# A helical minibinder against a SufBD core domain

The starting design is an 88-residue helical minibinder that lays its third helix across the target, with its other helices in support. The target is a SUF system FeS cluster assembly SufBD core domain-containing protein from the Patescibacteria group.

Target sequence: MTEITKKITITDSEIVKLTEPGNYLIELTKPEATAEIFGSFSVSGEERAKIIVTIHHKAPQTLAKTNLRGVARDKAHLSFSGKIIIDEHCGSTNSFLTERILLLSDTATAEAIPDLEILSDDVKCSHAASVSSIPAEQLFYLMSRGISKAEAEKLIVAGFLRLD

Starting binder: GEERAYEIVKPHLEKSPKLKEIFEEAKELIYLQAEGDEDQKELFFDILAAFIEYLAELPDEKLEEILELLKAYRAEVEERKREERERN

On the binder's helix 3, Phe44, Ile47, Leu48, Phe51 and Tyr54 cover a largely hydrophobic surface of the target that includes Pro135, Phe140, Met143, Leu155 and Ile156. Acidic residues on the same helix pair with the target's Arg69, Arg100 and Arg162. From either flank, the binder's Leu29 meets the target's Leu139, and the binder's Leu70 meets the target's Leu142 and Met143.

All structures and effects here are computed, not measured, and come from comparing predicted interfaces. Each candidate is judged against its parent, the best design so far.

## Helix 3 and its neighbours

Is it worth making Q40M, F44N and I66V together? Not for binding, as little change is predicted. On helix 3, Met40 settles against the target's Pro135, while Asn44 keeps the phenylalanine's contact with that proline and trades the target's Ala136 for Phe140. Position 66 on helix 4 stays peripheral. These may be small changes that offset one another, and the parent stays.

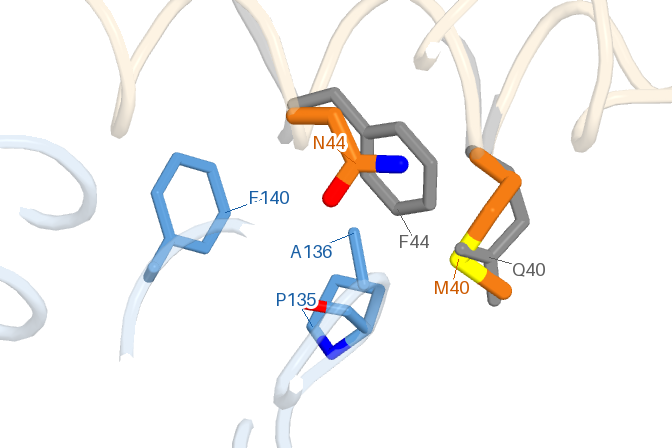
F44N and Q40M near the target's Pro135, Ala136 and Phe140, with old side chains in gray, new ones in orange and target residues in blue. Only one of the repeated predictions is pictured each time, with dashes for its possible hydrogen bonds; the description keeps to bonds found in a majority of the models.

Do E65F, L69V and L70G, all on helix 4, hurt or help? They hurt predicted binding badly, and the candidate cannot be placed on the target with confidence. In the parent, Glu65 forms a salt bridge with the target's Arg145, Leu69 grazes the same area, and Leu70 rests on the target's Leu142 and Met143. Losing both a charge pair and a hydrophobic support could explain the drop, though this candidate cannot separate them.

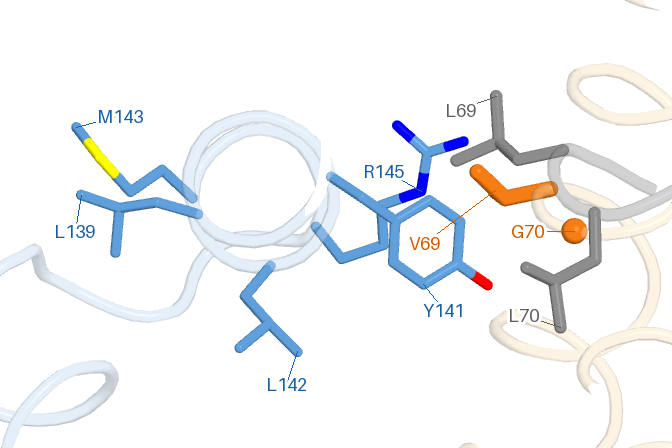
L70G and L69V beside the target's Leu139, Tyr141, Leu142, Met143 and Arg145.

What happens if we go with L43W, F51W and L69W? Predicted binding gets weaker, and the binder shifts position. The parent's Phe51 nestles among the target's Phe140, Met143, Ser144, Leu155 and Ile156, whereas Trp51 lies against Leu142 instead. Trp43 leaves the target's Arg100 for Leu102 and Ile134, and Trp69 finds the target's Tyr141. Together, the three large rings are probably too bulky for the original fit.

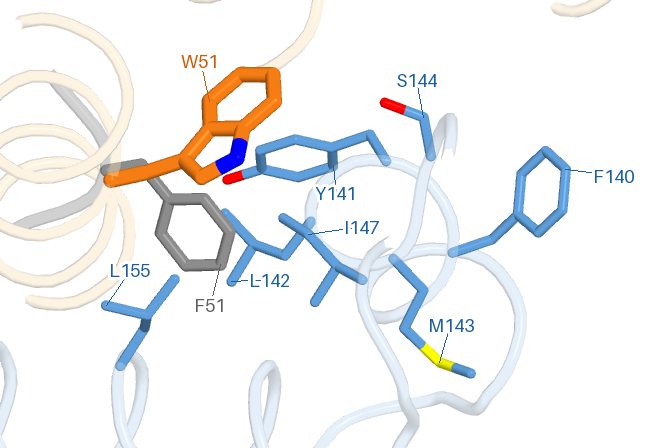
F51W with the target's Phe140, Tyr141, Leu142, Met143, Ser144, Ile147 and Leu155.

Can the variant with Q33E, A50K and L69E out-bind the parent? Yes, it is predicted to. Where Ala50 on helix 3 hardly reached the target, Lys50 stretches along the target's Ala158 and Gly159 and hydrogen-bonds to the backbone of Leu163. Glu69 turns a glancing contact into a salt bridge with the target's Arg145, while Glu33 on helix 2 makes no lasting contact. The new polar links plausibly account for the gain, and this candidate becomes the parent with all three substitutions.

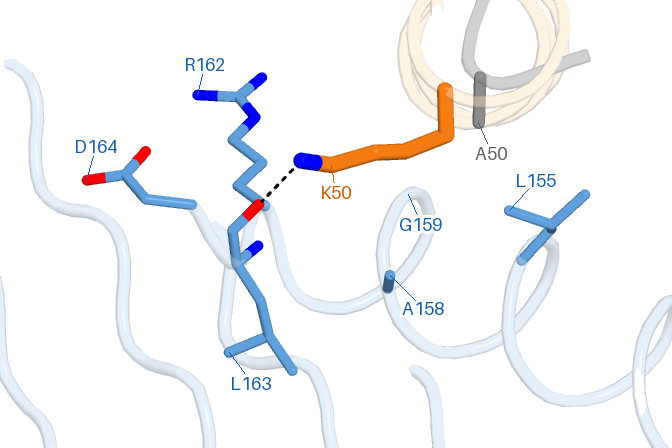
A50K alongside the target's Leu155, Ala158, Gly159 and Arg162 to Asp164.

## The target's basic patch and Leu139

Are D37R, D46N and L55I worth making? Probably not, since binding is predicted to fall sharply. The binder's Asp46, on helix 3, bridges the target's Arg69 and Arg162, but neutral Asn46 only leans on the target's Gly159. Arg37, in a loop, loses the aspartate's faint contact with the target's Arg100, and Ile55 draws back from the target's Met143. Removing negative charge beside these arginines is a likely cause, though no substitution is isolated.

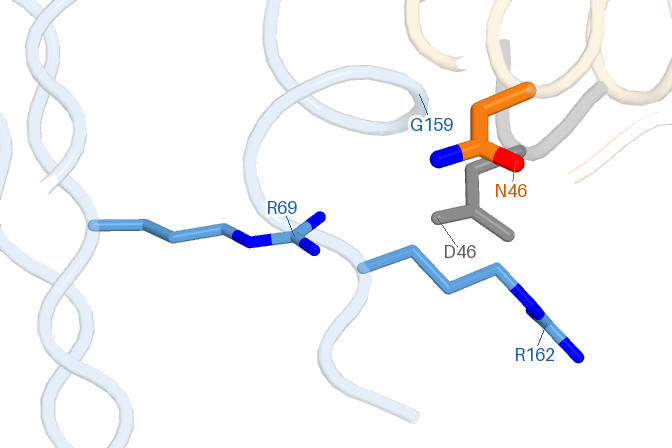
D46N with the target's Arg69, Gly159 and Arg162.

Does L29N hurt or help? It hurts, with a large predicted loss. Leu29 on helix 2 lies against the target's Leu139, and the polar asparagine makes no steady contact. The binder's Phe44 also loses the target's Pro135 and Ala136, which suggests that this leucine helps seat helix 3 as well.

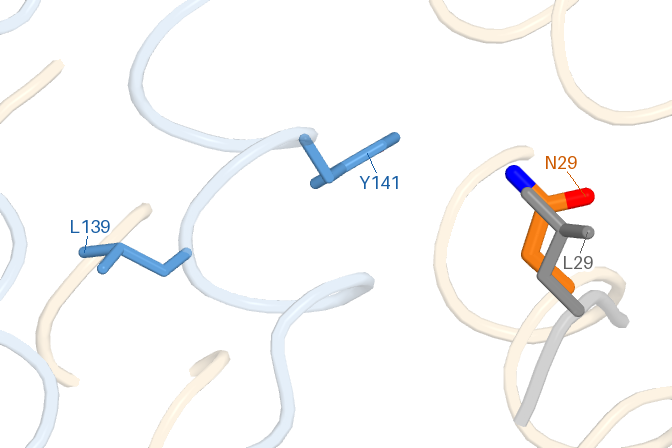
L29N next to the target's Leu139 and Tyr141.

What happens to binding with D39Y, D46Q and F51N? It is predicted to get much weaker, and no reliable bound arrangement emerges. These helix 3 substitutions replace Asp39, which hydrogen-bonds to the target's Thr98, the charge-pairing Asp46, and Phe51 at the heart of the hydrophobic surface. Asparagine is a poor chemical match for that surface, but any of the three could contribute.

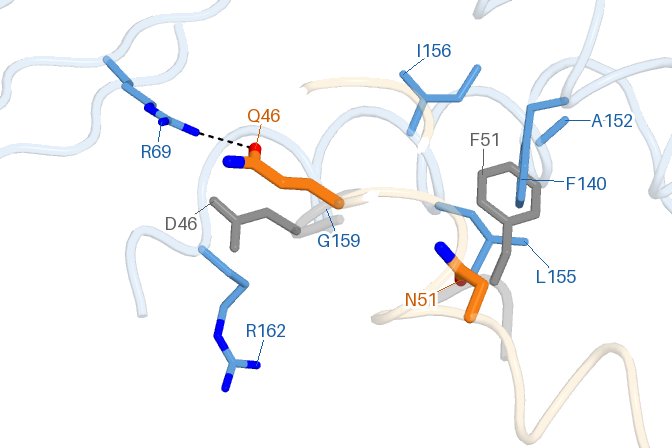
F51N and D46Q with the target's Arg69, Phe140, Ala152, Leu155, Ile156, Gly159 and Arg162.

## Around the target's Arg162 and Leu163

Can the K50A variant out-bind the parent? No, it falls short in the prediction. Returning to alanine gives up the contact with the target's Ala158 and the hydrogen bond to the Leu163 backbone, and the binder's Asp39 lets go of the target's Thr98. Some contacts of the starting design come back, apparently without compensating. This single reversal indicates that Lys50 contributes to the earlier gain.

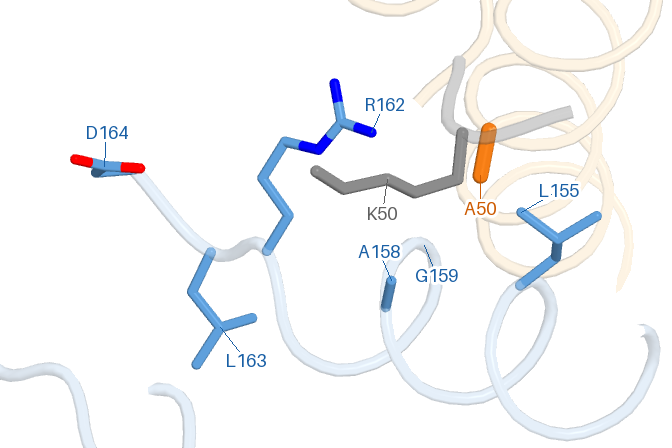
K50A with the target's Leu155, Ala158, Gly159 and Arg162 to Asp164.

Is K50Y worth a try? Probably not, as a steep fall in binding is predicted. Like lysine, tyrosine lies along the target's Ala158 and Gly159 and hydrogen-bonds to the Leu163 backbone, so the contacts do not explain the loss. Lysine's charge or flexibility, which both alanine and tyrosine lack, may be what matters.

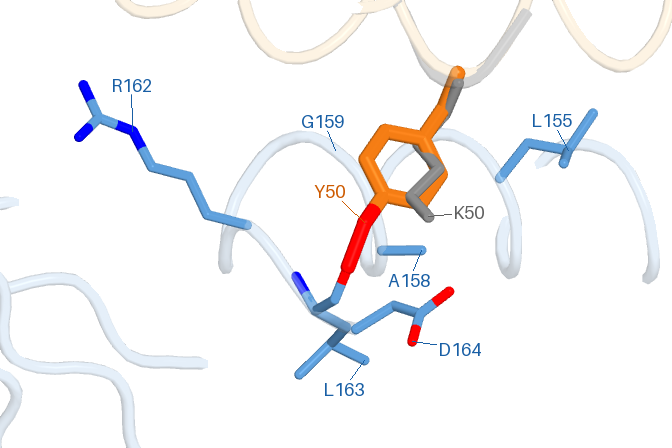
K50Y against the target's Leu155, Ala158, Gly159 and Arg162 to Asp164.

Does E42Y hurt or help? It hurts predicted binding. In the parent, Glu42 on helix 3 forms salt bridges with the target's Lys65 and Arg162. Tyrosine offers only a hydrogen bond to Arg162, probably a poor exchange for a negative charge between basic side chains.

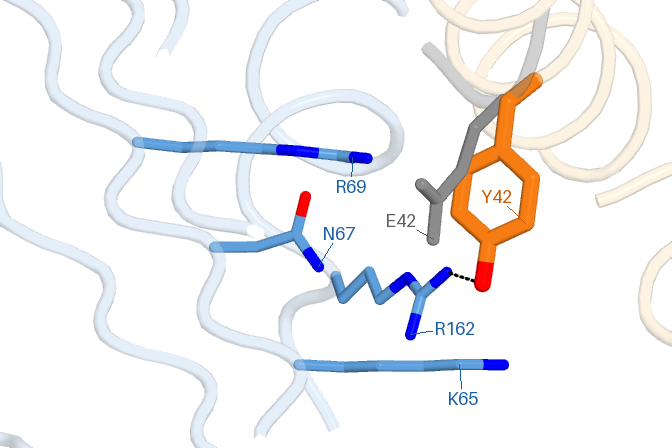
E42Y near the target's Lys65, Asn67, Arg69 and Arg162.

## The target's surface from Leu142 to Leu155

What happens if we make L70G alone? Predicted binding gets much weaker. Leu70 covers the target's Leu142 and Met143, whereas glycine just skims Tyr141 and Arg145. The binder shifts, and its Leu29 and Phe44 lose their original partners. Glycine both removes hydrophobic bulk and tends to loosen helices, so this substitution may well have driven the earlier loss on helix 4.

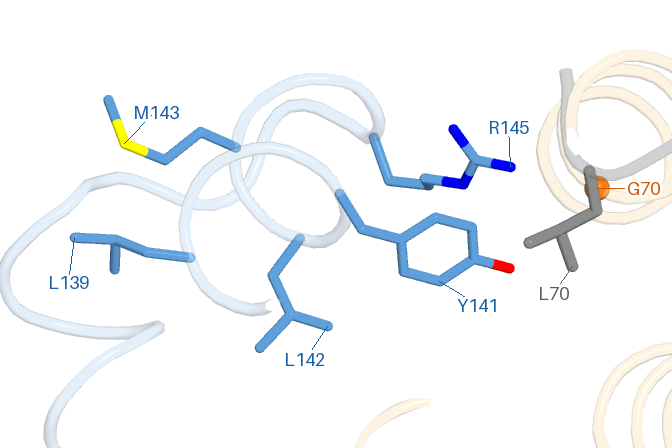
L70G beside the target's Leu139, Tyr141, Leu142, Met143 and Arg145.

Can the Y54F variant out-bind the parent? No, the two roughly tie in the prediction. Near the end of helix 3, either ring rests on the target's Ile147 and Leu155. The tyrosine hydroxyl seems to add little, and the parent is kept.

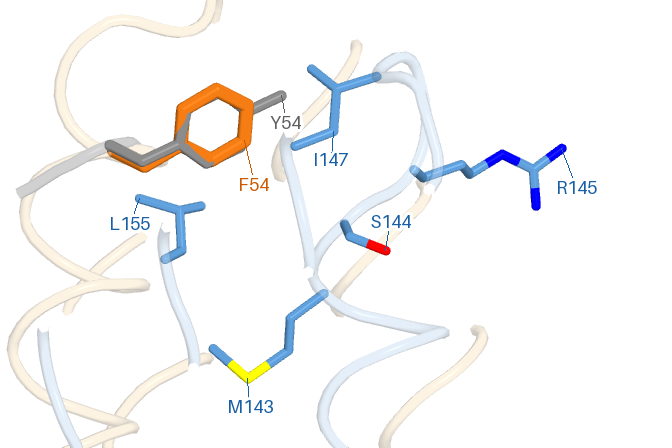
Y54F with the target's Met143 to Arg145, Ile147 and Leu155.

Is Y54R worth making? Probably, yes, as a gain in binding is predicted. Arginine keeps the contacts with the target's Ile147 and Leu155 and adds a salt bridge to its Glu151. That charge pair, which neither ring can offer, likely explains the gain, even though the binder's Glu69 loses its bridge to the target's Arg145. This candidate becomes the parent.

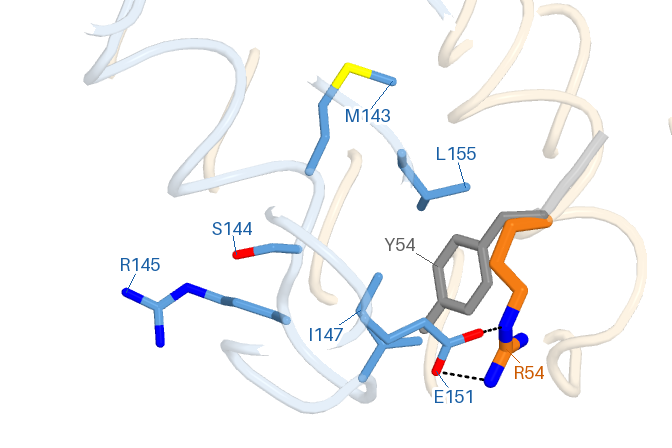
Y54R with the target's Met143 to Arg145, Ile147, Glu151 and Leu155.

## Both ends of helix 3

Do S16N, Q40M and F44Y hurt or help? Neither, according to the prediction. Binder position 16 sits in a loop and makes no steady target contact either way. Met40 swaps a hydrogen bond to the target's Arg100 for simple contact with it, and Tyr44 covers the target's Pro135 and Ala136 as phenylalanine did. These positions appear tolerant, and the parent stands.

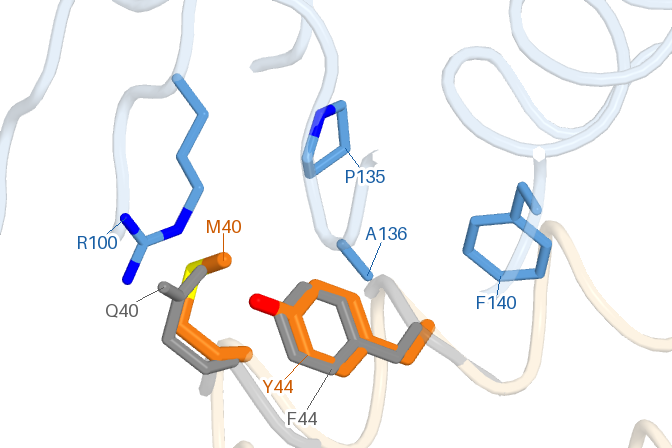
F44Y and Q40M near the target's Arg100, Pro135, Ala136 and Phe140.

What happens to binding with Q40K, D46E and R54H? It is predicted to weaken greatly. Lys40 loses the hydrogen bond to the target's Arg100, a like-charged neighbour. The longer Glu46 still pairs with the target's Arg162 but no longer with Arg69, and His54 keeps the hydrophobic contacts but loses the target's Glu151. Poorer charge pairing is a plausible cause, though the blame cannot be divided.

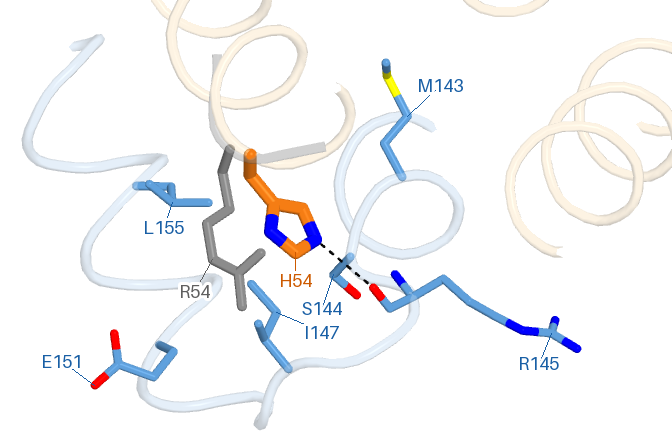
R54H with the target's Met143 to Arg145, Ile147, Glu151 and Leu155.

## The whole interface

The best design overall carries Q33E, A50K, Y54R and L69E. Its interface is modelled with confidence, and its predicted binding is far better than that of the starting design.

Final binder: GEERAYEIVKPHLEKSPKLKEIFEEAKELIYLEAEGDEDQKELFFDILAKFIERLAELPDEKLEEILEELKAYRAEVEERKREERERN

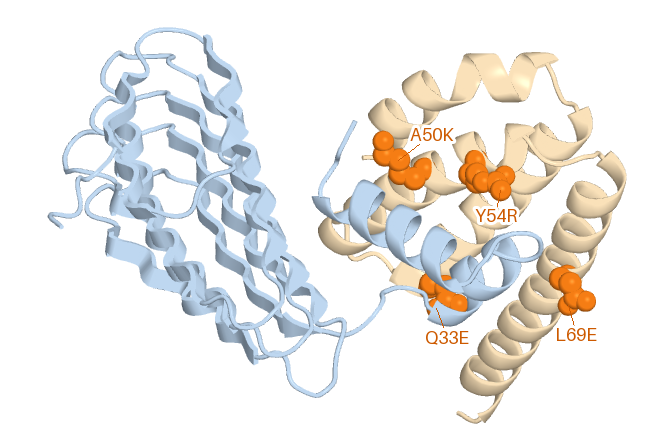
The final complex, with the target in pale blue, the binder in pale orange and side chains that differ from the start as orange spheres.

The predictions favor a hydrophobic centre with well-matched charges around it. The binder's Phe51 sits at that centre, with Ile47 and Leu48 nearby. The clearest evidence is for the flanking leucines, Leu29 against the target's Leu139 and Leu70 against its Leu142 and Met143.

At the edges, the predictions favor Glu42 and, less certainly, Asp46 facing the target's Lys65, Arg69 and Arg162. They also favor Lys50 reaching the target's Leu163 backbone and Arg54 pairing with its Glu151. Binder positions 40 and 44 allow some variety.

Avoid asparagine at binder position 29, glycine at 70, tyrosine at 42, and alanine or tyrosine at 50. Tryptophan or asparagine at 51 and any replacement of Asp46 also look risky, although these were only tried alongside other substitutions.